# Side-chain substitutions in a minibinder for a Vibrio DUF3800 protein

The target is a DUF3800 domain-containing protein from Vibrio.

Target sequence: MFLPIFSHACVIDRPNYRERYSEVYEDKWQLCRSAYQILVERALKFVRSMEGTKLIVHVEKTGRKEDKKIQDYHNVLRAQGMEFNASRSAIYSPVEGEEVARFVTKNVIFQSKESRLMQLADVVLYPVIKGGYDKEYPPYKLLAKNNLIIDAHVKDVRKMGVKYYCFAKP

Starting binder: MSKIEEALKGLTKEDILEVVKDADPDDDVALIAKGYFSDDYYVMSAWIIPLKELIIVNPDGTQEVDEEAYNKYIKN

Modelled complex:
Amino acid sequence: MFLPIFSHACVIDRPNYRERYSEVYEDKWQLCRSAYQILVERALKFVRSMEGTKLIVHVEKTGRKEDKKIQDYHNVLRAQGMEFNASRSAIYSPVEGEEVARFVTKNVIFQSKESRLMQLADVVLYPVIKGGYDKEYPPYKLLAKNNLIIDAHVKDVRKMGVKYYCFAKP
Amino acid sequence: MSKIEEALKGLTKEDILEVVKDADPDDDVALIAKGYFSDDYYVMSAWIIPLKELIIVNPDGTQEVDEEAYNKYIKN
Repeated sequence: MFLPIFSHACVIDRPNYRERYSEVYEDKWQLCRSAYQILVERALKFVRSMEGTKLIVHVEKTGRKEDKKIQDYHNVLRAQGMEFNASRSAIYSPVEGEEVARFVTKNVIFQSKESRLMQLADVVLYPVIKGGYDKEYPPYKLLAKNNLIIDAHVKDVRKMGVKYYCFAKP
Repeated sequence: MSKIEEALKGLTKEDILEVVKDADPDDDVALIAKGYFSDDYYVMSAWIIPLKELIIVNPDGTQEVDEEAYNKYIKN
């Protein structure tokens, strides 16, 4: 059964991330950049899998400085792709920047916190996080069982599904 | 799950149209995302909306939510 709306995410374990990248870690915004770019690239892969050609990205508005960071991460992804992290995953099939630029629209649309769809993203947030730490967590299992997670809609969950980044101990 | 079901059932056609109103008729998928920092994790959480499955583009260029899809998957 195809659903017209489903959850996607990138979750990063912060202690493991800081330990893995201890020599180059500077601030929390490195996690945001990684999560954003992984999330968007995997959404692009989903667009390709349904033979589509265009992905439009909306992000919750948080503040001028924070929104500019998101737009900057978006711009880098469109220009360069994910090349800097591709070598650490043998199964990772990175999308080239030129292809990202063709599929993903130039500007991020920053949406109000009052948007019901933004509020809905908040509601599934914790169940999806918890599912990375405990796959038996009942709200997560219900999302998965009802095909409300992108994992049910892609051929290769490891490349295209929800990403739990740095969940393995270094 | 009841909170997720309540949120989905409360989603109106107007709520969907508000988010996708800036979409081009050529757009295939909308990604609707937000980020959250905790002490233990960072998450970018999102909804993916395959627009062709939920949005109808009328001959005059206006957009509306496909009533059959909305009732089947959202209001049910």

Every structure and binding outcome here is a computed prediction rather than a measurement.

## 1. Leucine 31 to isoleucine, serine 45 to proline

This mutant is predicted to bind about as well as the parent sequence, which stays in place. On the binder's first strand, Ile31 keeps its backbone hydrogen bonds to target Ile56 and His58 but loses contact with Leu39 and Val40. On the second strand, proline cannot donate the hydrogen bond that Ser45 makes to target Ala121. Both losses appear tolerable.

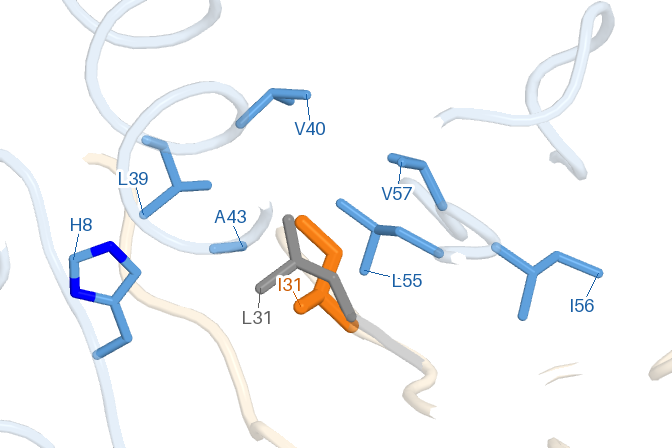
Leucine 31 to isoleucine near target Leu39, Val40, Ala43 and Val57, with the old side chain gray, the new one orange and target residues blue. Dashes in these pictures mark polar contacts in a single prediction; some don't hold up in repeat predictions, and the text doesn't count them.

## 2. Isoleucine 32 to serine, glutamate 53 to methionine

Predicted binding is essentially unchanged, and neither substitution is kept. Binder Ile32 lies against target His58 and Met118, which the smaller serine only grazes. Met53, in a binder loop, adds target Pro4 to an existing contact with Phe2. The changes may offset each other, or both may matter little.

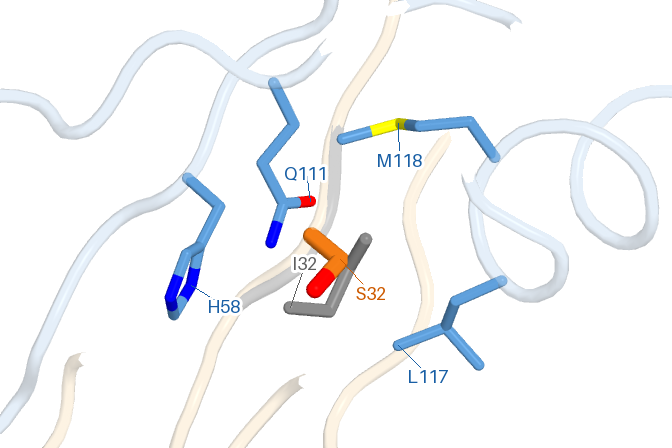
Isoleucine 32 to serine, beside target His58, Gln111, Leu117 and Met118.

## 3. Leucine 31 to glutamate, isoleucine 32 to leucine

The pair is predicted to leave binding much the same, so the parent sequence stands. Binder Glu31 still meets target Leu39 but gives up Val40, Ala43 and Val57, while binder Leu32 adds target Leu117. A charge beside a hydrophobic patch is usually costly; the preserved backbone pairing may help explain the tolerance.

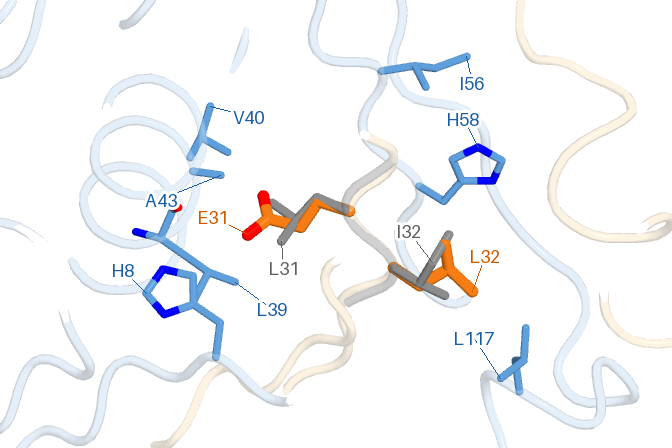
Leucine 31 to glutamate and isoleucine 32 to leucine, with target Leu39, Ala43, His58 and Leu117.

## 4. Lysine 34 to arginine

No real change in binding is predicted, and lysine stays. From the binder's first strand, either side chain forms salt bridges with target Glu60 and Asp122, although arginine loses contact with Ala121. Positive charge probably matters more here than exact shape.

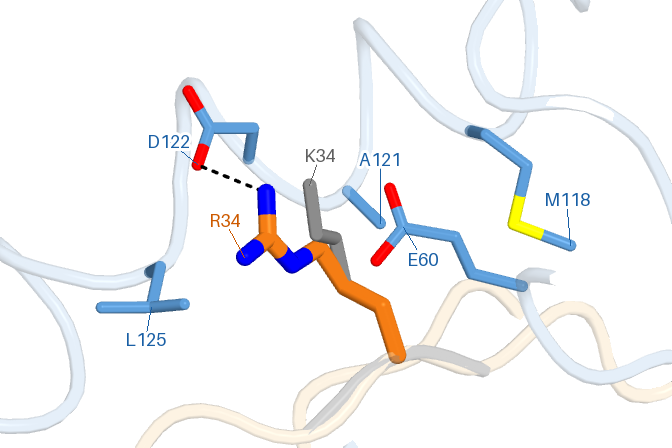
Lysine 34 to arginine, near target Glu60, Ala121 and Asp122.

## 5. Alanine 7 to threonine, glutamate 18 to aspartate

These substitutions are predicted to be neutral and are not carried forward. In the binder's first helix, Thr7 rests against target Leu120 and Val123, which alanine scarcely reaches. In the second helix, either acid at 18 only brushes target Gln111. The extra packing brings no evident benefit.

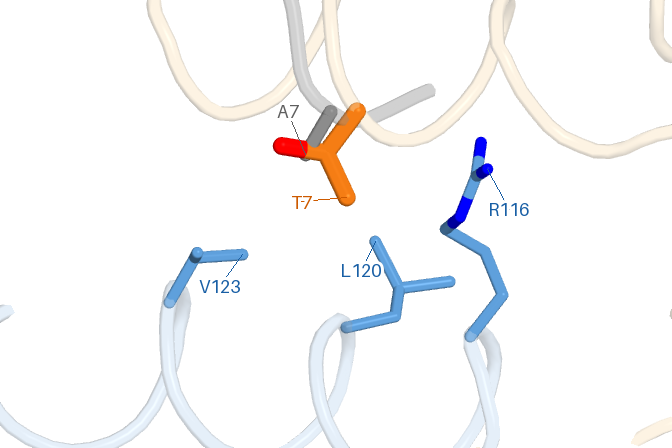
Alanine 7 to threonine, with target Arg116, Leu120 and Val123.

## 6. Leucine 31 to tyrosine

Tyrosine is predicted neither to improve nor to impair binding, so leucine remains. Binder Tyr31 keeps target Leu39, Ala43 and Val57, loses Val40 and gains a hydrogen bond to His8. Tested alone, it shows that the modelled site can accommodate an aromatic ring.

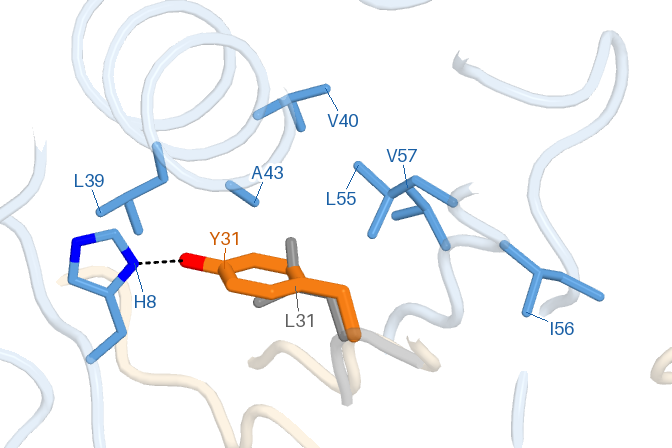
Leucine 31 to tyrosine, among target His8, Leu39, Val40, Ala43 and Val57.

## 7. Aspartate 39 to glutamate, glutamate 53 to glutamine

Predicted binding stays level with the parent sequence, which is retained. In the loop between the binder's strands, Glu39 only skims target Arg14 and Arg18. Binder Gln53 lies against target Phe2 just as glutamate does, suggesting that this contact needs no charge.

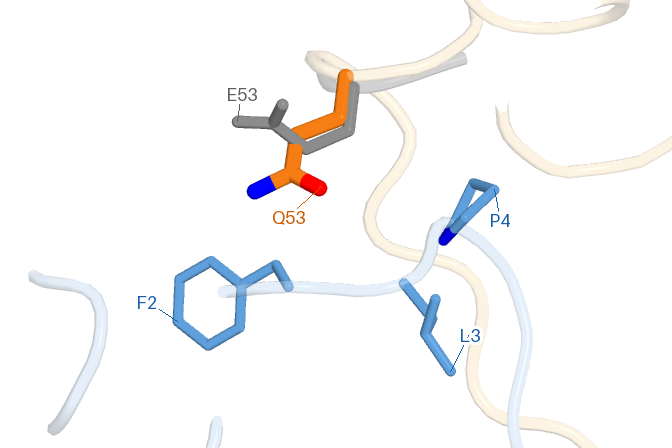
Glutamate 53 to glutamine, beside target Phe2, Leu3 and Pro4.

## 8. Methionine 1 to tyrosine, tyrosine 36 to methionine

This mutant is predicted to impair binding and is dropped. At the binder's N-terminus, Tyr1 keeps target Leu142 and adds Pro139. On the first strand, Met36 meets target Leu125 as the tyrosine does, while binder Tyr73 loses target Leu3. These modest shifts do not clearly explain the decline or single out either substitution.

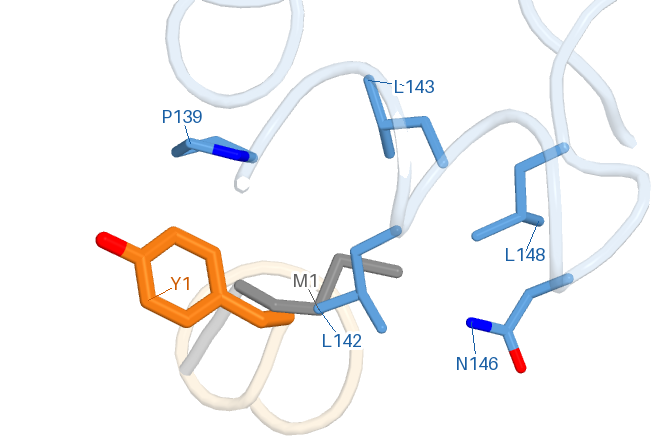
Methionine 1 to tyrosine, near target Pro139 and Leu142.

## 9. Leucine 31 to histidine, aspartate 39 to tyrosine

Together these are predicted to impair binding, and both are discarded. Binder His31 loses the hydrophobic patch around target Leu39 and Val57, along with the backbone hydrogen bonds to Ile56 and His58. Binder Tyr39 gains a backbone hydrogen bond to target Arg14. Earlier variants at 31 keep the strand pairing, so its loss is a plausible cause, though Tyr39 may contribute.

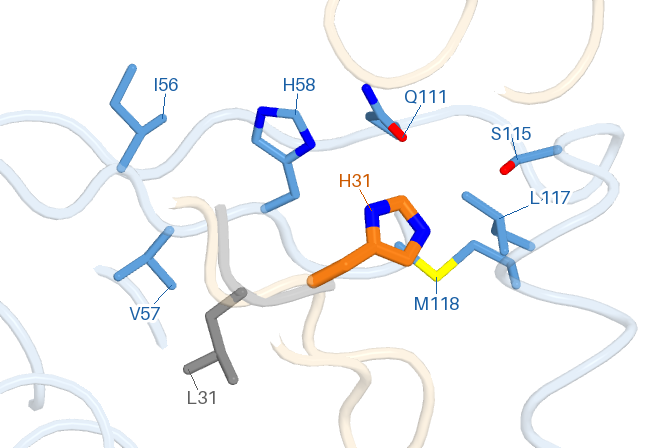
Leucine 31 to histidine, with target Ile56, Val57 and His58.

## 10. Methionine 1 to proline, methionine 44 to asparagine

The prediction is impaired binding, so the parent sequence continues. Binder Pro1 loses target Leu142 and finds no lasting partner. On the second strand, Asn44 retains backbone pairing with target Cys10 and contact with Leu39, but no longer reaches Ala35 or Tyr36. A short amide probably covers this helix face poorly, although the two effects cannot be separated.

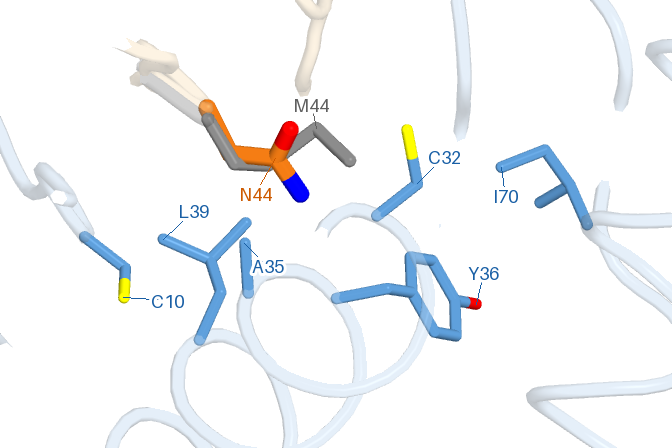
Methionine 44 to asparagine, near target Cys10, Ala35, Tyr36 and Leu39.

## 11. Tryptophan 47 to glutamine

This substitution is predicted to improve binding, and the mutant becomes the parent sequence. On the binder's second strand, Trp47 contacts target Ile5, Phe6, Ser7, Leu120, Ala121 and Val124. Glutamine gives up Phe6 and Val124 but forms a hydrogen bond with Ser7. A slimmer side chain that satisfies this hydroxyl may suit the site better. The binder's first helix also gains contacts, including Ile4 with target Pro139.

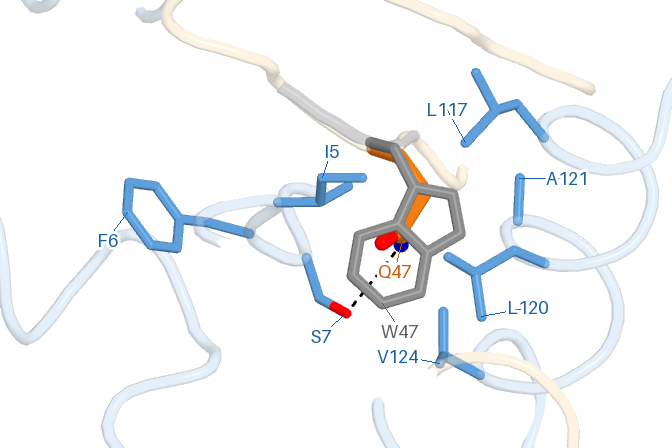
Tryptophan 47 to glutamine, among target Ile5, Ser7, Leu120, Ala121 and Val124.

## 12. Leucine 31 to phenylalanine, valine 43 to tyrosine

The combination is predicted to impair binding severely and is rejected. Binder Phe31 keeps leucine's contacts and adds target Leu55. On the second strand, Tyr43 adds target Ala9 and Val128 to Val11, Leu125 and Ile129, while binder Ile4 loses target Pro127 and Pro139. The added contacts may reflect crowding. Since tyrosine is tolerated at 31, position 43 is the likelier cause, but it is never tested alone.

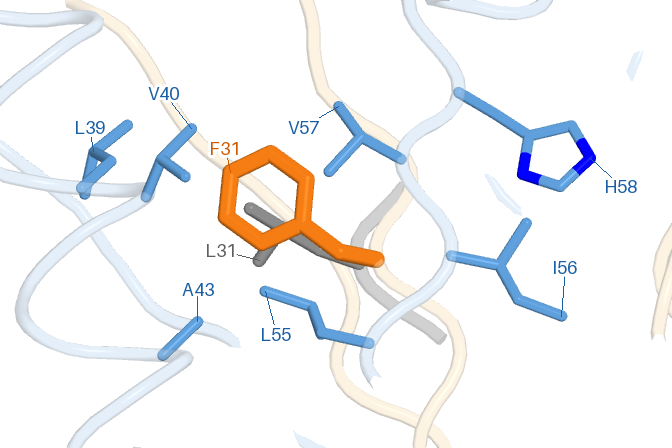
Leucine 31 to phenylalanine, with target Leu39, Val40, Ala43, Leu55 and Val57.

## 13. Leucine 8 to phenylalanine, proline 50 to valine

This pair is predicted to improve binding and joins Gln47 in the parent sequence. In the binder's first helix, Phe8 keeps target Leu120 and Leu148, trading Phe2 for Ile5 and Val124. It may use room vacated by Trp47, which also contacted those last two residues.

At the end of the binder's second strand, Val50 keeps target Met50 and trades Phe6 for Phe2, Pro4 and Phe46. Unlike proline, valine has a backbone NH, and a backbone hydrogen bond to target Pro4 now extends the strand pairing. Either substitution, or both, could account for the gain.

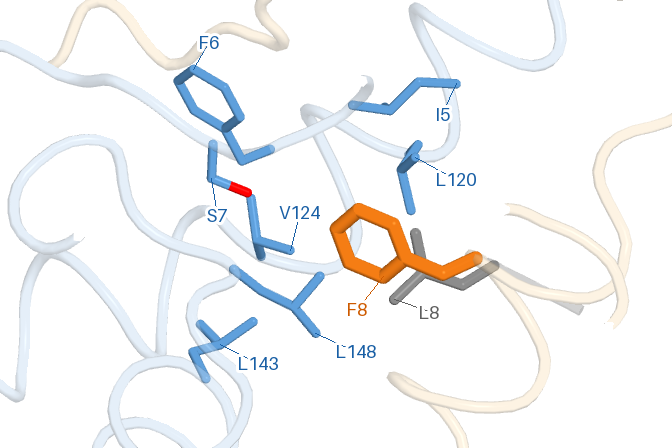
Leucine 8 to phenylalanine, near target Ile5, Leu120, Val124 and Leu148.

## 14. Aspartate 26 to glutamate, leucine 54 to alanine

These loop substitutions are predicted to impair binding, and neither is adopted. Binder residue 26 stays marginal, near target Lys54. Binder Leu54 covers target Pro4 and Ile5, whereas alanine hardly reaches Pro4, and binder Phe8 also loses target Ile5. Reduced hydrophobic coverage is the likelier, though unproven, explanation.

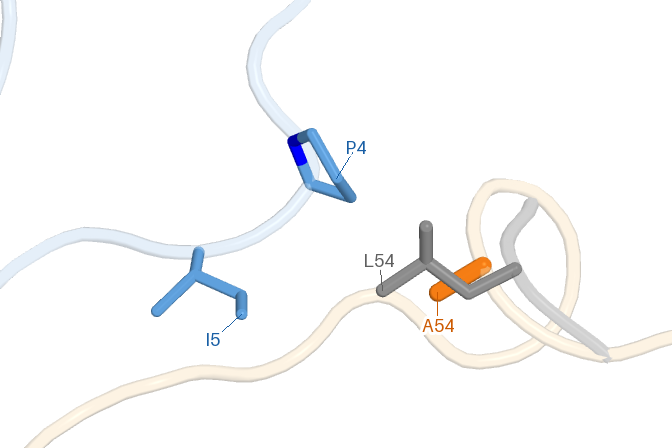
Leucine 54 to alanine, beside target Pro4 and Ile5.

## 15. Aspartate 39 to glutamate

Binding is predicted to stay about the same, and aspartate remains. As in mutant 7, the longer binder side chain makes only glancing contact with target Arg14 and Arg18. Opposite charges nearby do not guarantee a salt bridge.

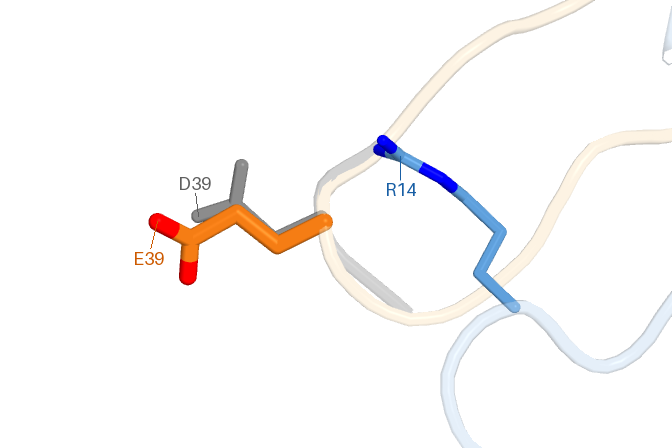
Aspartate 39 to glutamate, with target Arg14.

## The resulting design

The best design is mutant 13, carrying tryptophan 47 to glutamine, leucine 8 to phenylalanine and proline 50 to valine. It is predicted to bind far better than the starting binder, with a confidently modelled interface.

Final binder: MSKIEEAFKGLTKEDILEVVKDADPDDDVALIAKGYFSDDYYVMSAQIIVLKELIIVNPDGTQEVDEEAYNKYIKN

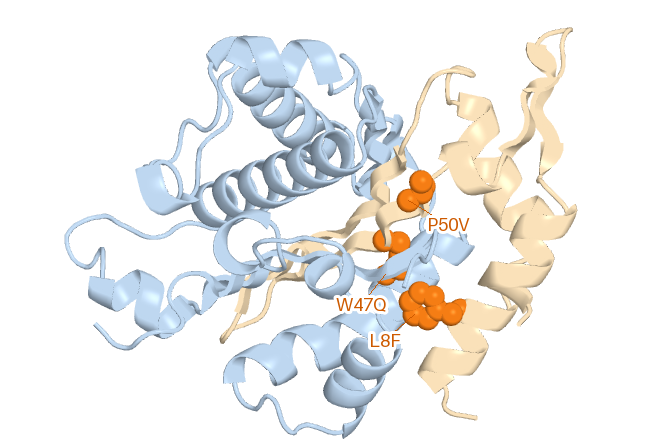
The final complex, with the target pale blue, the binder pale orange and the substituted side chains as orange spheres.

## What this target wants

The predictions favor two binder strands paired with the target's backbone: residues 28–33 along target Lys54 to Glu60, and residues 40–50 along target Arg14 back to Pro4.

On that framework, they favor glutamine at binder position 47, facing target Ser7, and the combination of Phe8 and Val50 against the target's hydrophobic N-terminal segment and neighboring helices. The best design also keeps Met44 against target Ala35 and Tyr36, Leu54 over Pro4 and Ile5, and a compact Val43, though these are only tested in paired substitutions. Lysine or arginine serves at binder position 34, opposite target Glu60 and Asp122. Position 31 accepts varied side chains, and conservative changes at 18, 39 and 53 offer little.

The predictions argue against disrupting the backbone pairing at binder position 31 and, more tentatively, against a bulky ring at 43, shorter side chains at 44 or 54, and changing Met1 and Tyr36 together. Extra contacts alone are a poor guide to predicted binding.